Designing an antibody against holo-[acyl-carrier-protein] synthase

An arginine on a helix stands at the center of this site on Halorhodospira halophila holo-[acyl-carrier-protein] synthase, with charged residues and a hydrophobic patch nearby. All structures and binding effects here are computed, and none has been tested experimentally.

Target sequence: MIAGIGTDIVAVVRLERALERHGERFAQRILAPTELLNFREGGATAAFLARRFAAKEAASKALGTGFSDGVTLRDLEVVHDVRGQPSLRFHGAAAERAVALGVSEAALSLSDEREYAVAFVILVTG

Starting antibody Fv: VH: QVQLVQSGAEVKKPGASVKVSCKAFGYTFTSDPIHWVRQAPGQGLEWVGWISPKSGSTNYAQKFQGRVTMTRDTSISTAYMELSRLRSDDTAVYYCARFSYSDPDEDIWGQGTMVTVSS VL: DIQMTQSPSSVSASVGDRVTIACRASESAFDDFNWYQQRPGKAPQLLIYAVDNLRSGVPSRFSGSGSGTDFTLTINSLQPEDFATYYCQQDYLDTVTFGGGTKLEIK

Numbering runs sequentially along each chain, without an antibody scheme. The central arginine, target Arg21, initially lies against heavy-chain Pro33, His35 and Trp50 and pairs with light-chain Asp91. Each step mutates the reference, meaning the best design so far, and is compared with it.

Problem: What does heavy-chain Y101F with light-chain D91R do?

Solution: Predicted affinity decreases. In the reference, heavy-chain Tyr101 rests against target His22, and light-chain Asp91 forms a salt bridge with target Arg21. An arginine facing Arg21 may be repelled, but the variant cannot be placed reliably, and neither mutation is isolated.

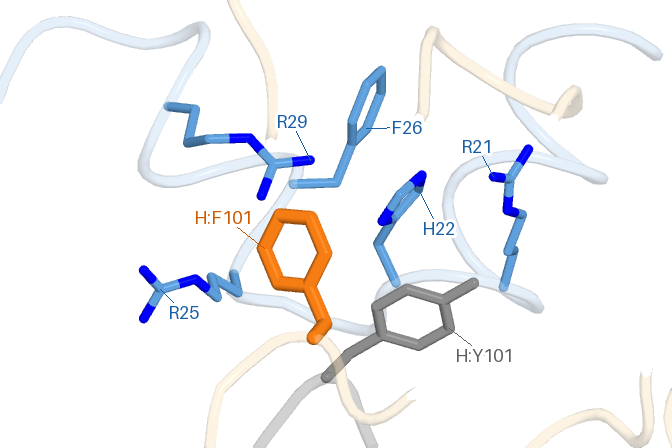
Heavy-chain Y101F is overlaid on the reference pose, with the old side chain gray, the new one orange, and target residues including His22 and Arg25 blue. Dashes in these pictures mark polar contacts in a single prediction; the text goes by what most predictions agree on, which may be fewer bonds.

Problem: How does heavy-chain S57D+Y101H with light-chain L93G+V96A fare?

Solution: The combination is computed to be unfavorable, and its pose is uncertain. Glycine removes the light-chain Leu93 side chain that meets target Phe26 and Phe53. Heavy-chain Ser57 hydrogen-bonds to target Glu20, which might repel an aspartate.

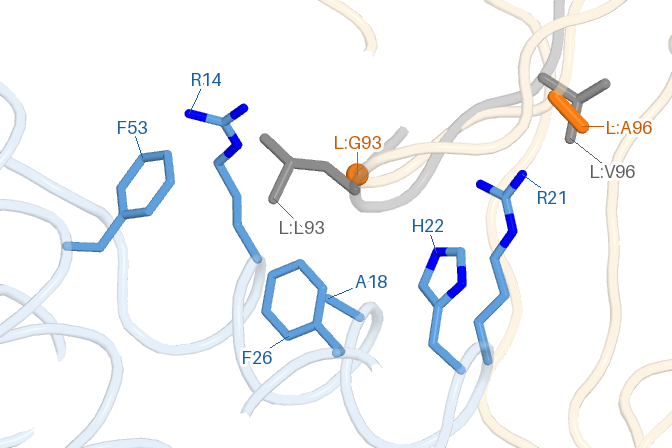
Light-chain L93G+V96A is overlaid on the reference pose near target Arg21, Phe26 and Phe53.

Problem: What follows from light-chain D94Q+V96S?

Solution: Predicted affinity falls. Light-chain Asp94 forms a salt bridge with target Arg17, while light-chain Val96 only grazes target Arg21. Losing the charge is a plausible cause, though no dependable pose confirms it.

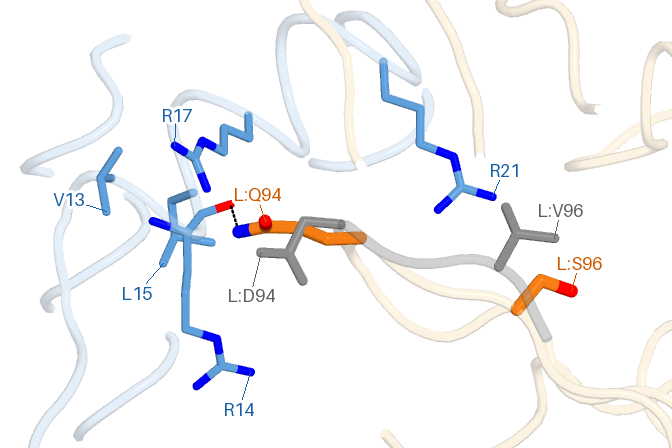
Light-chain D94Q+V96S appears beside target Arg14, Arg17 and Arg21.

Problem: What about heavy-chain S102D with light-chain L93M?

Solution: Predicted affinity increases, and this becomes the reference. Heavy-chain Asp102 makes a salt bridge to target Arg25, where serine had no lasting contact. Light-chain Met93 keeps leucine's contacts and also reaches target Arg14 and Leu15, as suits a longer, flexible side chain. Light-chain Asp94 trades its bridge to target Arg17 for one to Arg14.

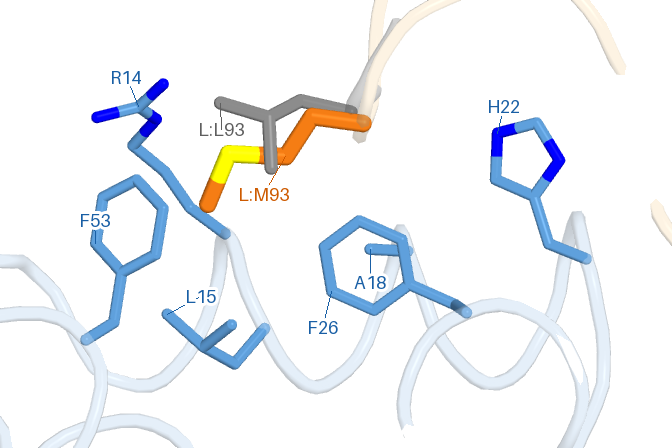
Light-chain L93M is shown with target Arg14, Leu15, Phe26 and Phe53.

Problem: How does heavy-chain D102S with light-chain F30G compare?

Solution: It is computed to be strongly unfavorable. The mutations remove the charge facing target Arg25 and the ring lying against target Phe67 and Leu73. Either loss could matter, and the new pose is unresolved.

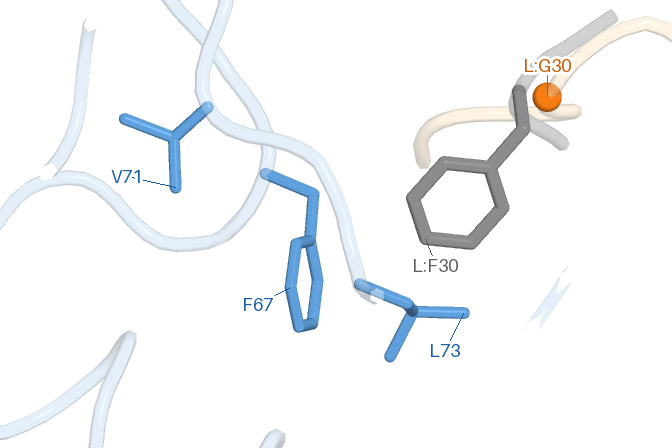
Light-chain F30G is shown near target Phe67 and Leu73.

Problem: What happens with heavy-chain H35Y+W50E and light-chain M93L+D94Q?

Solution: Predicted affinity drops sharply. Heavy-chain His35 and Trp50 flank target Arg21, while light-chain Met93 and Asp94 engage target Arg14. Disturbing both areas may be too much, but without a trustworthy pose the cause stays open.

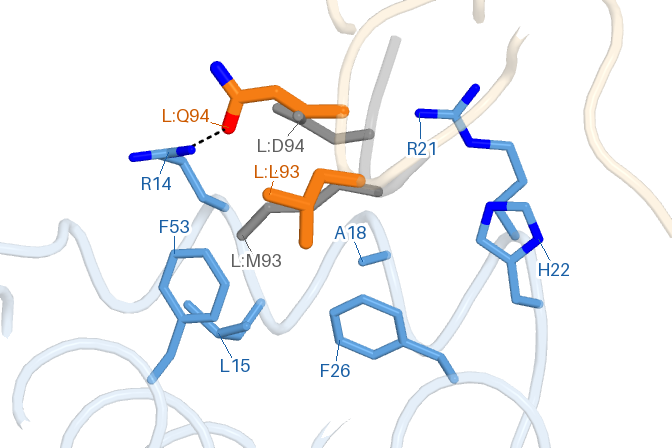
Light-chain M93L+D94Q appears with target Arg14, Leu15 and Arg21.

Problem: What is the effect of light-chain F30Y+D94P?

Solution: There is a large decrease in predicted affinity. Proline cannot keep the salt bridge to target Arg14 and may distort the loop, while tyrosine adds a hydroxyl to the ring that meets target Phe67 and Leu73. The resulting contacts cannot be modeled reliably.

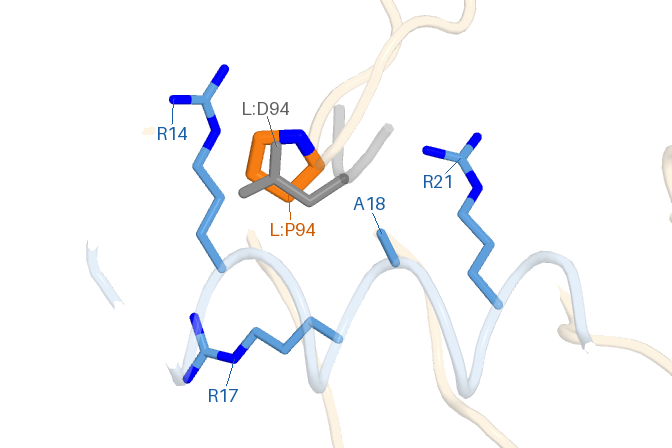
Light-chain D94P is drawn with target Arg14 and Arg17.

Problem: Where does heavy-chain W50Y with light-chain Y92L lead?

Solution: Predicted affinity is essentially unchanged, so the reference stays. Heavy-chain Tyr50 retains contact with target Arg21 but loses tryptophan's reach to Arg17 and Glu20. Light-chain Leu92, replacing a loosely engaged tyrosine, makes a backbone hydrogen bond to target His22, and light-chain Asp94 regains its bridge to target Arg17. These changes may cancel.

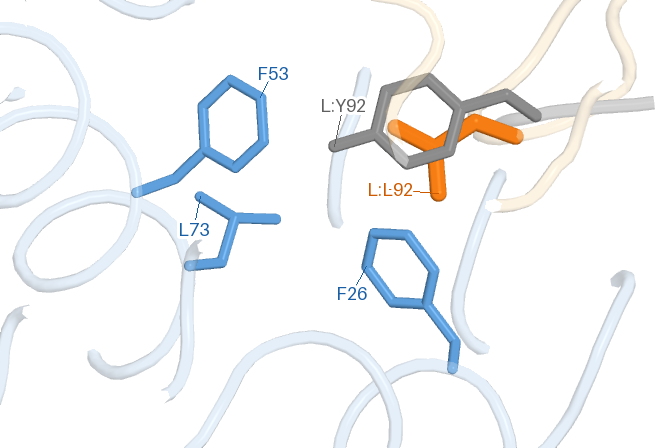
Light-chain Y92L is shown beside target Phe26, Phe53 and Leu73.

Problem: How does heavy-chain P33Y+W50Y+D102Y with light-chain M93Y turn out?

Solution: The set is computed to be highly unfavorable, with no clear binding pose. It removes the acid paired with target Arg25, and rigid rings may crowd target Arg21 and the space methionine occupies beside target Leu15.

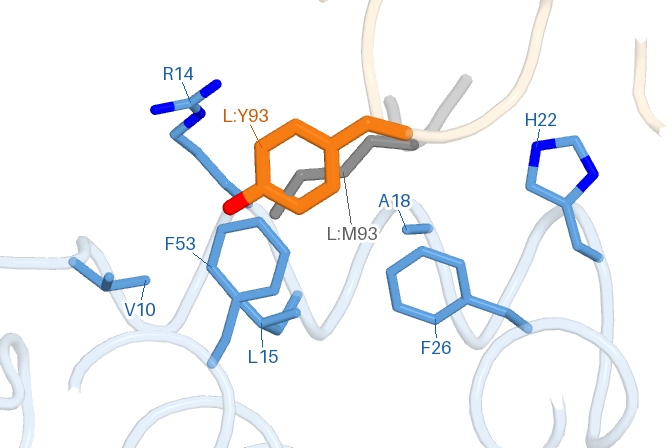
Light-chain M93Y appears among target Leu15, Phe26 and Phe53.

Problem: What does light-chain Y92W do alone?

Solution: Predicted affinity rises, and the mutation joins the reference. Tyrosine only brushed target Phe26 and Leu73, whereas tryptophan settles against both. Its broader ring probably spans a hydrophobic gap that neither tyrosine nor leucine fills.

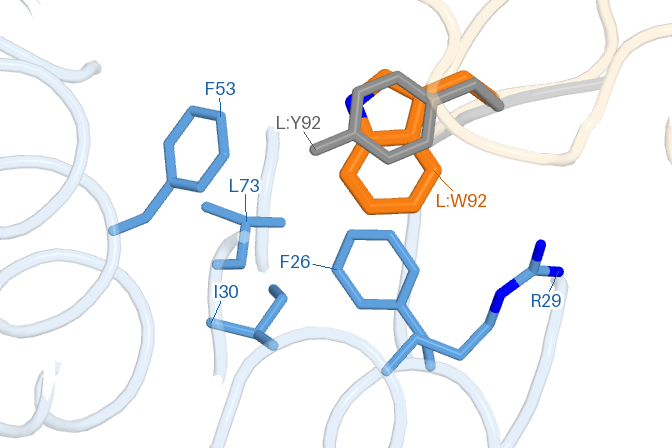
Light-chain Y92W is drawn with target Phe26, Phe53 and Leu73.

Problem: What comes of heavy-chain T58E+Y101H with light-chain F30W+D91E?

Solution: Predicted affinity decreases. Heavy-chain Tyr101 lies along target His22, Arg25 and Arg29 and hydrogen-bonds to Arg29, while histidine offers just a backbone bond to Arg25. Light-chain Trp30 exchanges target Phe53 for Thr72, and light-chain Glu91 lacks the salt bridge to target Arg21. New backbone bonds at both glutamates apparently do not compensate.

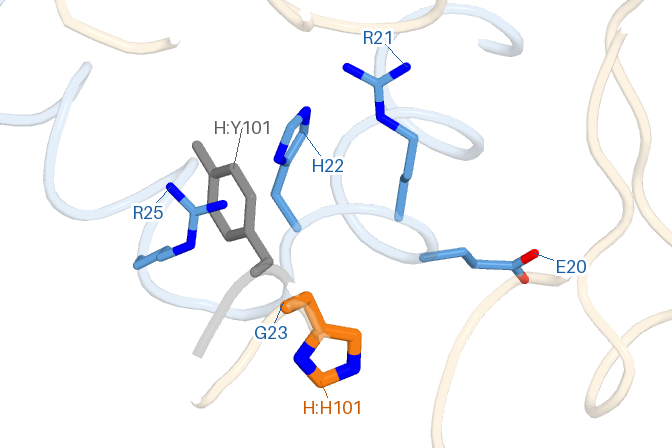
Heavy-chain Y101H is shown near target His22 and Arg25, with the reference overlaid on the new pose.

Problem: How does heavy-chain S57V with light-chain F30Q+F33L+D52S fare?

Solution: It is computed to be favorable, and all these mutations carry forward. Heavy-chain Val57 sits against target Glu20, which serine by now scarcely reaches. Light-chain Gln30 keeps contact with target Phe67 and Leu73 but loses Phe53. Light-chain positions 33 and 52 make no persistent contact before or after. Valine may contribute, but the gain cannot be assigned.

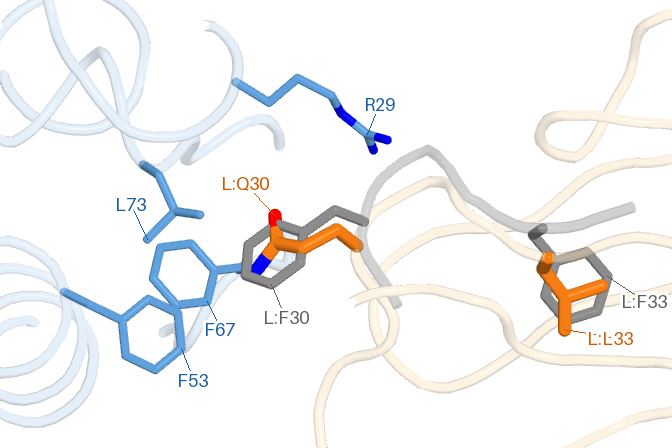
Light-chain F30Q+F33L is shown with target Phe53, Phe67 and Leu73.

Problem: What results from heavy-chain V57N with light-chain M93L?

Solution: Predicted affinity goes down. Heavy-chain Asn57 adds a hydrogen bond to target Glu20, but light-chain Leu93 loses contact with target Leu15 and the backbone bond to His22. Nearby, light-chain Trp92 loses target Ile30, and light-chain Thr95 loses its backbone bond to target Arg21.

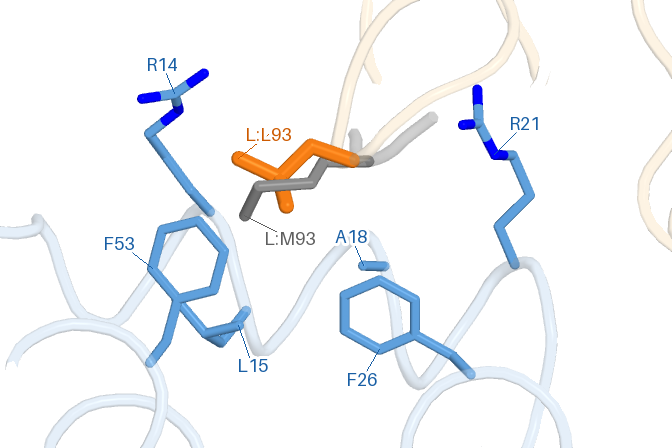
Light-chain M93L appears beside target Leu15, Arg21 and Phe26.

Problem: What about heavy-chain N59Y+Y101N with light-chain D91Q+M93E?

Solution: Predicted affinity decreases greatly. Light-chain Glu93 takes over the salt bridge to target Arg14 from light-chain Asp94 but gives up target Leu15 and Phe53, and a charge in this hydrophobic patch is probably costly. Heavy-chain Asn101 loses target Arg29. Light-chain Gln91 replaces the salt bridge to target Arg21 with hydrogen bonding, while heavy-chain Tyr59 preserves the contacts with target Arg17.

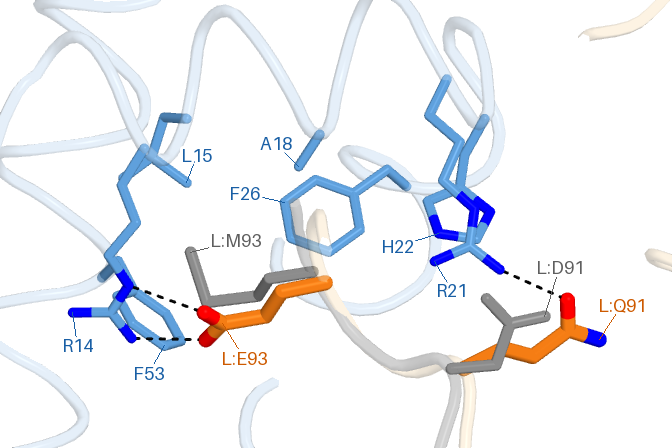
Light-chain D91Q+M93E is drawn with target Arg14, Arg21 and Phe26.

Problem: What does light-chain M93L do by itself?

Solution: The mutation is computed to be unfavorable. Leucine retains target Phe26 and Phe53 but no longer reaches Arg14 or Leu15, and a backbone bond to target Arg21 shifts from light-chain Thr95 to Asp91. This comparison isolates methionine's advantage, which likely comes from its longer, unbranched shape.

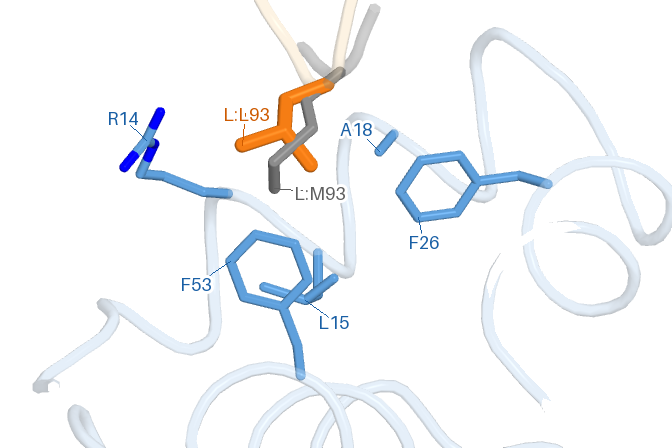
Light-chain M93L is shown among target Arg14, Leu15, Phe26 and Phe53.

Problem: What happens with heavy-chain D103R and light-chain D91L?

Solution: Predicted affinity increases, making this the reference. Light-chain Leu91 has a backbone bond to target Arg21 in place of the salt bridge. Heavy-chain Arg103, replacing an unengaged aspartate, brings a like charge near target Arg25. Light-chain Trp92 gains target Phe53, while heavy-chain Tyr101 loses target His22. These contacts do not readily explain the gain.

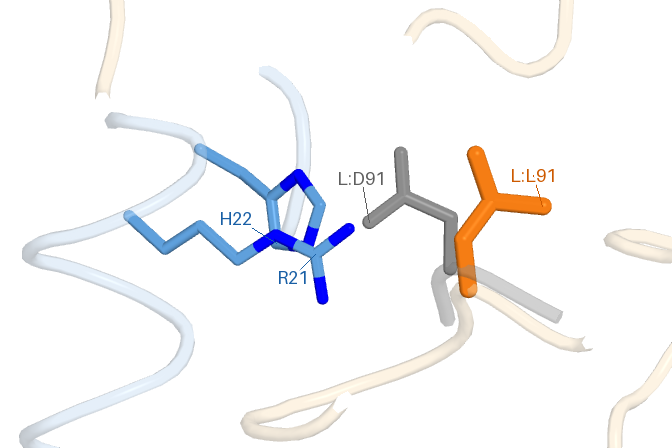
Light-chain D91L appears beside target Arg21 and His22.

This last reference is the best design overall, with predicted affinity far above the start and a confidently modeled interface. It carries heavy-chain S57V+S102D+D103R and light-chain F30Q+F33L+D52S+D91L+Y92W+L93M.

Final antibody Fv: VH: QVQLVQSGAEVKKPGASVKVSCKAFGYTFTSDPIHWVRQAPGQGLEWVGWISPKSGVTNYAQKFQGRVTMTRDTSISTAYMELSRLRSDDTAVYYCARFSYDRPDEDIWGQGTMVTVSS VL: DIQMTQSPSSVSASVGDRVTIACRASESAQDDLNWYQQRPGKAPQLLIYAVSNLRSGVPSRFSGSGSGTDFTLTINSLQPEDFATYYCQQLWMDTVTFGGGTKLEIK

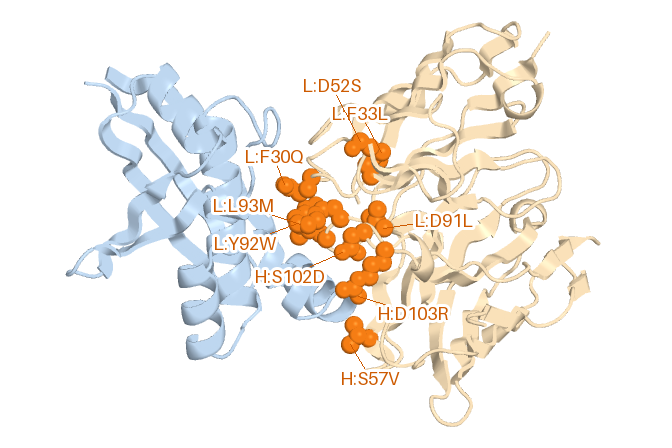
The final complex shows the target in pale blue, the antibody in pale orange, and side chains changed from the start as orange spheres.

The predictions favor a binder that fills the hydrophobic patch around target Phe26 and Phe53 from its third light-chain loop. The firmest evidence, from single mutations, supports a broad aromatic ring at light-chain 92, tryptophan, and a long, flexible nonpolar side chain at light-chain 93, methionine, which reaches target Leu15.

Around that core, the favored design pairs acids with arginines: heavy-chain Asp102 with target Arg25, light-chain Asp32 with target Arg29, and light-chain Glu27 and Asp94 with target Arg14. Heavy-chain Pro33 and Trp50 cradle target Arg21 while the light-chain loop forms backbone hydrogen bonds with it, so an acid at light-chain 91 appears dispensable. Heavy-chain Val57 and Tyr101 and light-chain Gln30 cover target Glu20, Arg29 and Phe67, respectively.

The predictions argue against leucine at light-chain 93. More tentatively, because the mutations come in groups, they disfavor glycine, tyrosine or glutamate there, glycine at light-chain 30, arginine at light-chain 91, replacing heavy-chain Tyr101, and removing the acids at light-chain 94 or heavy-chain 102.